The target is a flavodoxin from Lactobacillaceae, one of a family of small electron carriers. Its binding site combines a helical stretch, bearing methionine, phenylalanine and several polar side chains, with neighbouring loops rich in tryptophan, serine and threonine.

Target sequence: MAKKILIAYYSWSGNTERLAKIIQRVTNGKVFAMKVADGTFSTDMFDTSDRAKKQLETNQLPKLVGELPDVSNYDLVLVGGPVWSGEVSTPVRSFLQQITPSKTKLAPFYTDTVSADSYEKDFKHLVGTSQVVKGLGLTGSDWDTAEKAVVDWSESF

The starting design, an 84-residue minibinder: LKKLKKGGEMVTFKELLERVKRAMRLYEFDNYEELIIKVVRFLVKYGASRENILKVVKELKKEYGEVTEETEEEIEREIEEGEQ

Structure prediction before any mutation:
Amino acid sequence: MAKKILIAYYSWSGNTERLAKIIQRVTNGKVFAMKVADGTFSTDMFDTSDRAKKQLETNQLPKLVGELPDVSNYDLVLVGGPVWSGEVSTPVRSFLQQITPSKTKLAPFYTDTVSADSYEKDFKHLVGTSQVVKGLGLTGSDWDTAEKAVVDWSESF
Amino acid sequence: LKKLKKGGEMVTFKELLERVKRAMRLYEFDNYEELIIKVVRFLVKYGASRENILKVVKELKKEYGEVTEETEEEIEREIEEGEQ
């Protein structure tokens, strides 16, 4: 019986979106791109970094635009985002707060230039009692091997 | 040390460097040399002195490595254009 997979992601620079497309090609999962309201961030890296820091400090996470998927319809939800300050990004935090706990398995995926051990720990803390399985993190030098990494990862689902 | 600010608060070199490093990490997966050029452009617009820009670049090289001669030339060009 084929697994029903949701690929939910947020991408600011486009790198997480690129990884999500590889995952979609390998797993045939359904894609959900998280969107924030226009003006939540900018194209300027310094301004965006300052805004994200303030969102975390004030616990005022950005609102996601549109209707969120019902994760209970899936066997596995792959949740992707950039690694901001070593942790789960603010739009992905907002997503995780809004999904209903279920028996559906969750796994993070992320792009990072440095080890992201703190990312998976933060992710598991955010989802509480949901079952979290091993995630996939890629670095900037891994695009040449990204499809193989995704295939190998998918064998553990 | 040329301090530049908006909102009436002075910024030390250490604070500026921390802000630069935090912003670079948003790009996760990026070409370091392209990011250092974006940083130089920001610092020029921010009104940082040539000396402080070069100090930031030096600290980033300690963490991320050296850059190509082409990138060095582009850094100098960006600083020179900001001084005009």

At the outset, the binder's first helix and the loop after it supply most of the interface, while its second helix helps cover target M45 and F46. All structures and binding effects here are computed, and would take experiments to confirm.

## Mutant 1

R22K/A23G/M24R/L26H makes the modelled interaction much weaker, so the starting design stays. Binder R22 had formed a salt bridge with target D50, A23 lay against target M45 and F46, and L26 nestled by target W12 and W84. The mutant has no reliable placement. Glycine may loosen the helix, and histidine may be too polar to replace leucine.

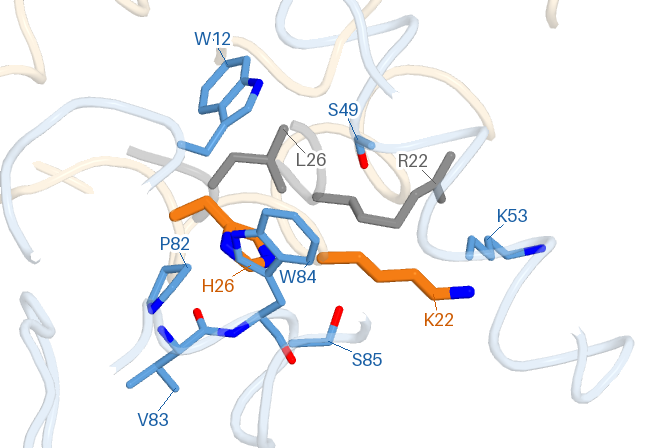
L26H and R22K laid onto the earlier pose near target W12, K53 and W84, with old side chains gray, new ones orange and target residues blue. Each close-up shows one of several predicted models, with close polar atoms joined by dashes; the text counts only contacts that most of the models share.

## Mutant 2

M24I/L26Y/E28Q/F29G brings a predicted gain and becomes the best design so far. Binder Y26 keeps leucine's partners, while Q28 lies against target W12 and S13 and hydrogen bonds to N15. G29 gives up phenylalanine's contacts around target W143. The pose shifts, and binder R25 gains a salt bridge to target D112. The new seating may matter more than any one mutation.

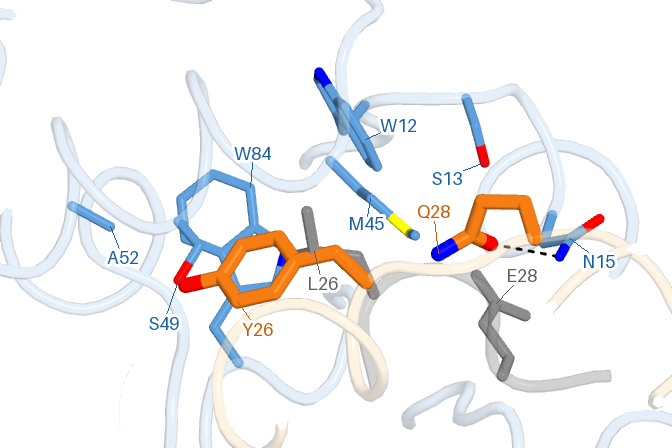
E28Q and L26Y near target W12, N15 and W84, with the old binder laid onto the new pose.

## Mutant 3

With R19I/R22I/R25D/K38I, the predicted loss is large. Binder R19 and R22 had both paired with target D50, and R25 with target D112. No convincing pose remains, plausibly because those salt bridges are gone and D25 brings negative charge toward an acidic partner.

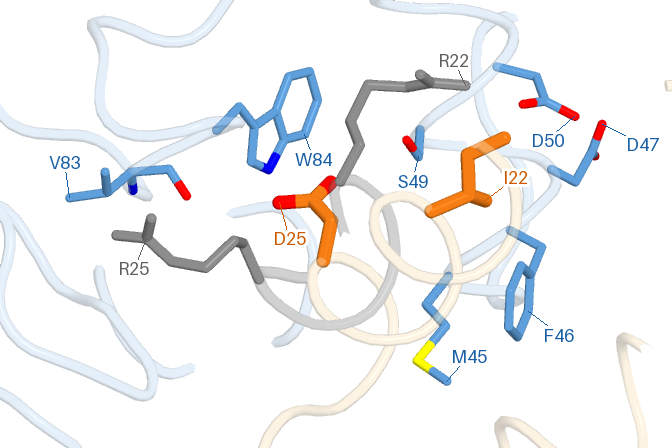
R25D and R22I laid onto the earlier pose near target S49, D50 and W84.

## Mutant 4

A23L/Y27R/Q28V/F42K weakens the modelled interaction sharply, leaving the binder's position uncertain. Binder Y27 and F42 had covered target M45 and F46 respectively, and charged replacements probably suit that greasy patch poorly. Leucine may also crowd position 23, and valine cannot reproduce Q28's side-chain hydrogen bond to target N15.

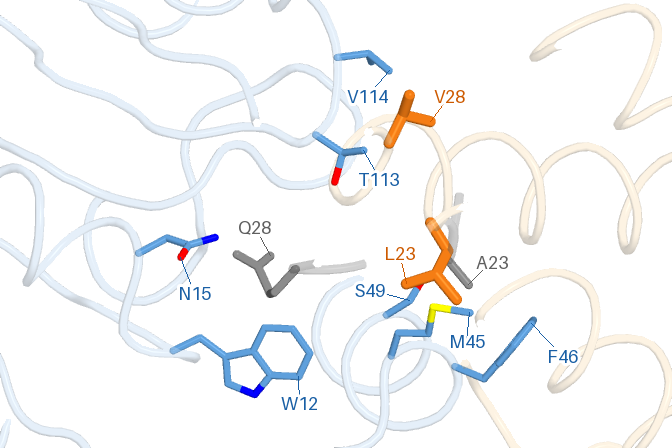
Q28V and A23L laid onto the earlier pose near target W12, N15 and F46.

## Mutant 5

Q28S leaves the modelled interaction about the same and is not kept. Serine loses glutamine's contacts with target W12 and S13 but hydrogen bonds to target N15 through its backbone. A long side chain seems dispensable here.

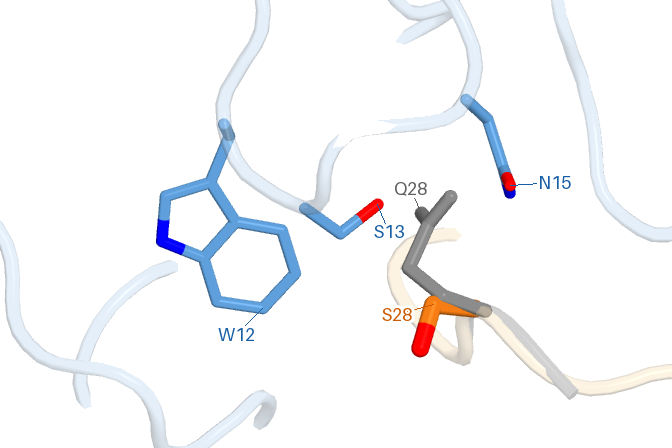
Q28S beside target W12, S13 and N15.

## Mutant 6

A23G/I24M/Y27W/V39T gives a predicted loss. Binder A23 had rested on target F46, which glycine only grazes. W27 retains contact with target M45, and M24 and T39 now meet target F46, while binder R25 loses a hydrogen bond to target S115. The added contacts may not repay the loss of alanine's snug fit and preference for helices.

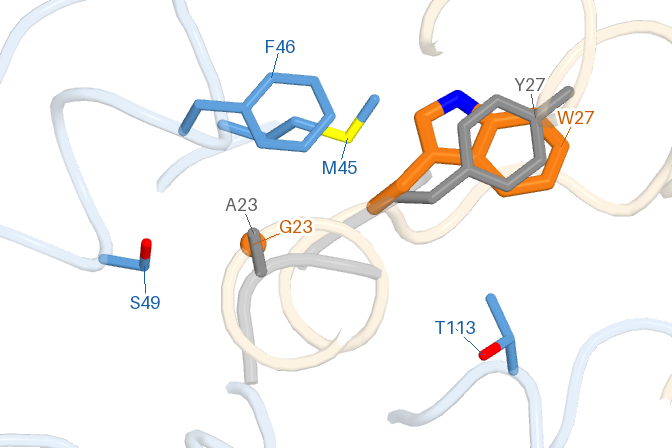
A23G and Y27W near target M45, F46 and T113.

## Mutant 7

After D30K/F42Y the modelled interaction gets stronger, and both mutations are carried forward. Binder Y42 preserves the aromatic contact with target F46. K30 just brushes target G140, where aspartate had no lasting partner. Binder R22 also settles against target S49, although R19 loses its salt bridge. These small shifts do not reveal which mutation helps.

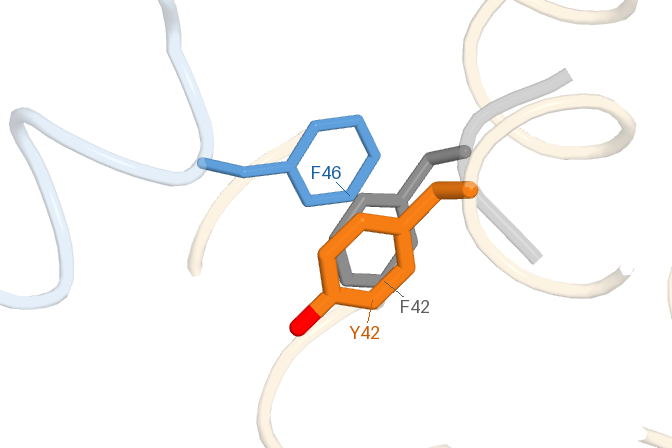
F42Y beside target F46.

## Mutant 8

S49P, in a binder loop, yields a predicted gain and joins the best design so far. Neither serine nor proline holds a contact with the target. Elsewhere, binder R25 trades target V114 for S85, and Q28 gains contact with target W12. Proline restricts the backbone, so it may help indirectly by steadying the fold.

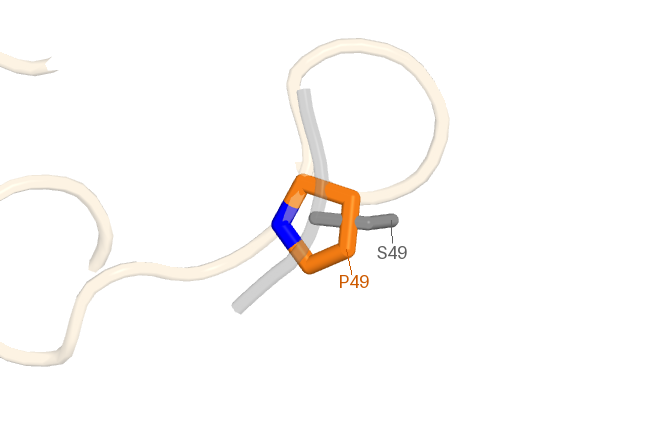
S49P in the binder, with no target residue nearby.

## Mutant 9

V11A/K45S produces a large predicted loss. Neither binder position engages the target before or after, yet binder Y27 loses its backbone hydrogen bond to target T113, and Q28 loses contact with target W12. Smaller side chains might undermine the fold, but the contacts do not explain so large an effect.

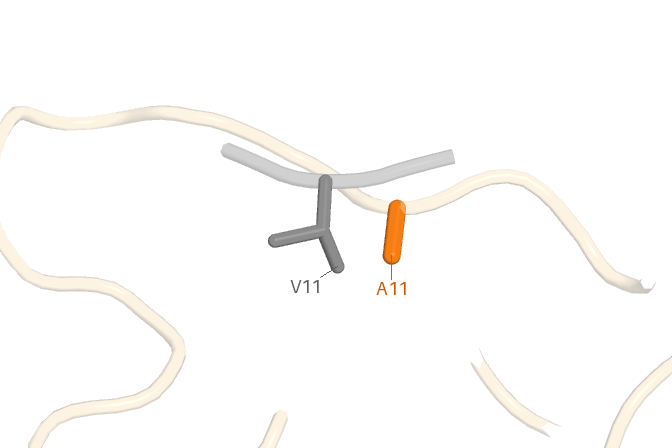
V11A in the binder, with no target residue nearby.

## Mutant 10

The modelled interaction gets weaker with A23G/K38F/Y42F/L54E. Glycine again loosens position 23's contact with target M45 and F46, while F38 and F42 keep their predecessors' partners. Binder Y26 loses touch with target A52. Position 54 stays off the interface, though a charge replacing leucine could unsettle the binder's third helix.

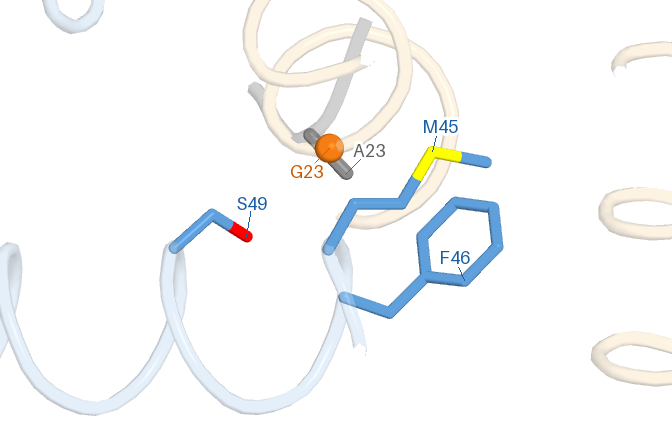
A23G near target M45, F46 and S49.

## Mutant 11

L4R/G7N comes out as a predicted loss. Both binder positions remain out of contact with the target, so any effect is presumably indirect. Binder R25 regains its salt bridge to target D112, but Y26 slips from target A52 and Y27 loses its bond to target T113.

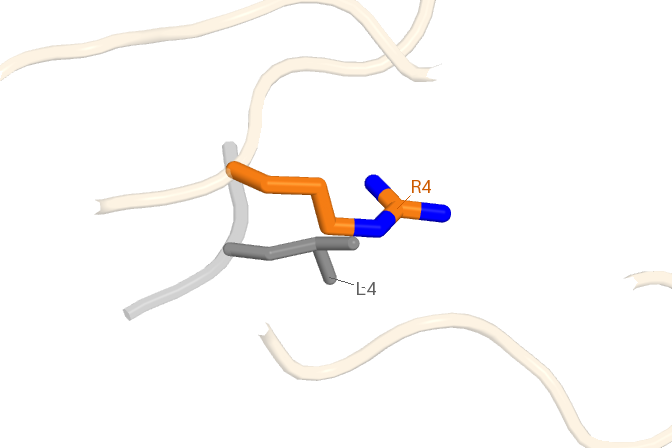
L4R in the binder, with no target residue nearby.

## Mutant 12

For A23L/Y26F/Q28N/Y42L, the modelled interaction is far weaker, and no dependable pose emerges. Binder Y26 had lain against target A52 and W84, Q28 had hydrogen bonded to target T111, and A23 and Y42 both met target F46. Modest changes may add up here: a lost hydroxyl, a shorter amide, a missing ring and extra bulk at position 23.

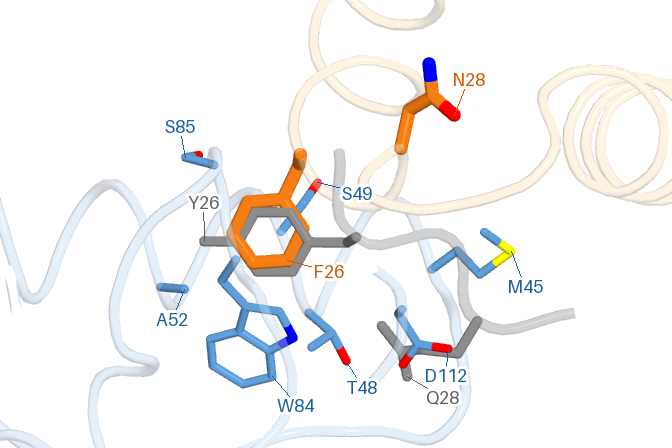
Y26F and Q28N near target A52, W84 and D112.

## Mutant 13

K5N/Y26I/Q28E/Y42F leads to a large predicted loss. Binder I26 exchanges target A52 for W12, F42 stays on target F46, and position 5 remains outside the interface. E28 hydrogen bonds extensively with the target segment from S11 to T16. The contacts look favorable and do not explain the result, though stripping water from glutamate may cost more than those bonds return.

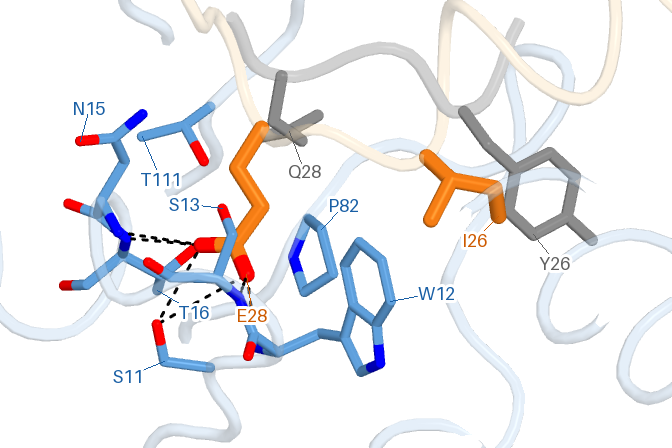
Q28E and Y26I with target S11, W12, S13, N15 and T16.

## Mutant 14

R19M/R25A/Y26Q/Y42I greatly weakens the modelled interaction, and the binder cannot be placed with confidence. Binder R19 had only skimmed the surface, but R25 lay against target S85 and formed a salt bridge with target D117. Losing that arginine, along with the rings facing target W84 and F46, probably removes too much support.

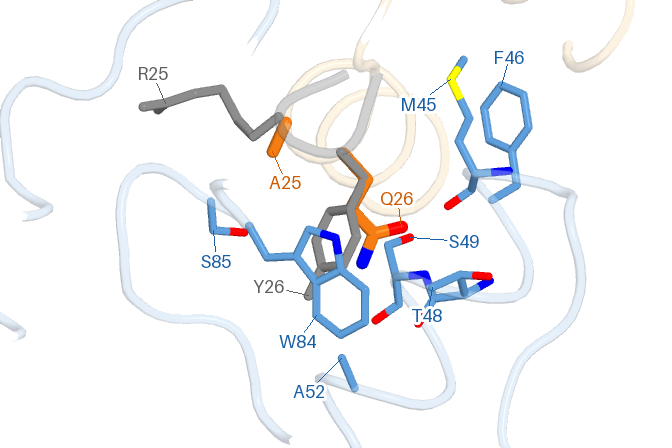
Y26Q and R25A laid onto the earlier pose near target A52, W84 and S85.

## Mutant 15

K3F/N31S/V44A/K61E delivers a predicted gain and becomes the best design so far. None of these binder positions has a steady target partner before or after. Binder V20 gains contact with target F46, perhaps through a subtle adjustment of the fold, but no single mutation can be credited.

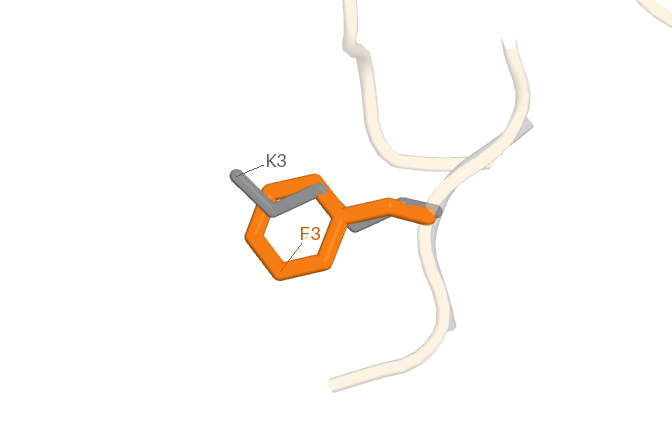
K3F in the binder, with no target residue nearby.

## Mutant 16

Y26R alone makes the modelled interaction much weaker, with no trustworthy pose. The binder's tyrosine had fitted among target T48, S49, A52 and W84. That uncharged surface probably suits a ring far better than a flexible, charged side chain.

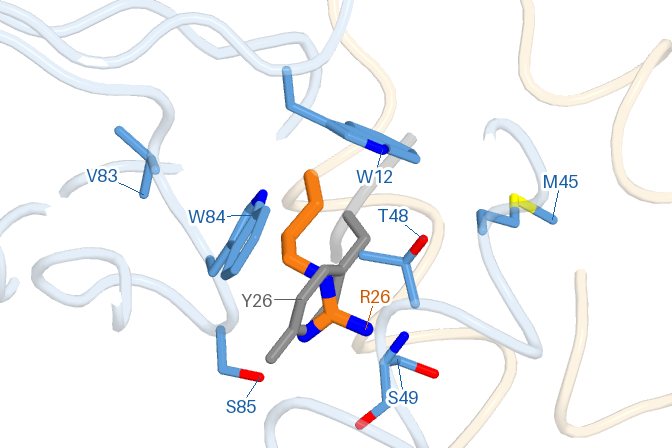
Y26R laid onto the earlier pose near target T48, S49 and W84.

## What this target wants

The best design overall is mutant 15, a large predicted gain over the start. It combines M24I/L26Y/E28Q/F29G, D30K/F42Y, S49P and K3F/N31S/V44A/K61E.

Final sequence: LKFLKKGGEMVTFKELLERVKRAIRYYQGKSYEELIIKVVRYLAKYGAPRENILKVVKELEKEYGEVTEETEEEIEREIEEGEQ

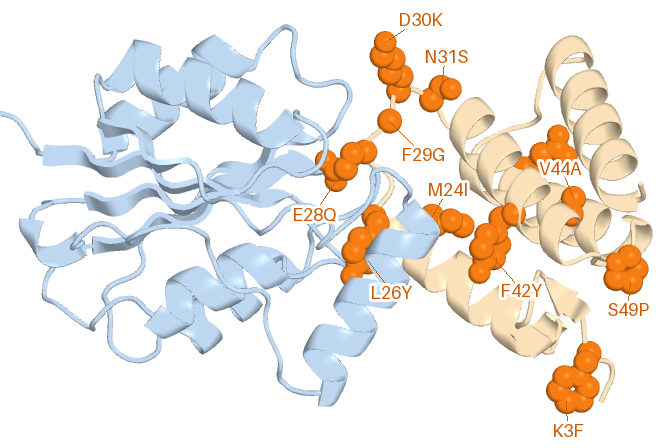
The final complex, with the target pale blue, the binder pale orange and side chains that differ from the start as orange spheres.

The predictions favor a largely nonpolar cover over target M45 and F46, built from binder V20, A23, Y27, L35, K38 and Y42. Alanine at 23 and an aromatic ring at 42 appear preferred, although alternatives were only tried alongside other mutations. Beside target W84, they favor tyrosine at binder position 26, where arginine is the clearest thing to avoid.

Around that core, the favored design pairs binder R22 with target D50, and uses the backbones of R25, Y27 and Q28 to hydrogen bond with target S85, T113 and N15. Glutamine or serine serves at binder position 28, and proline at 49 helps from outside the interface. The predictions argue against stripping the first helix of its arginines, placing glycine or leucine at 23, or assuming that residues away from the target are free to change.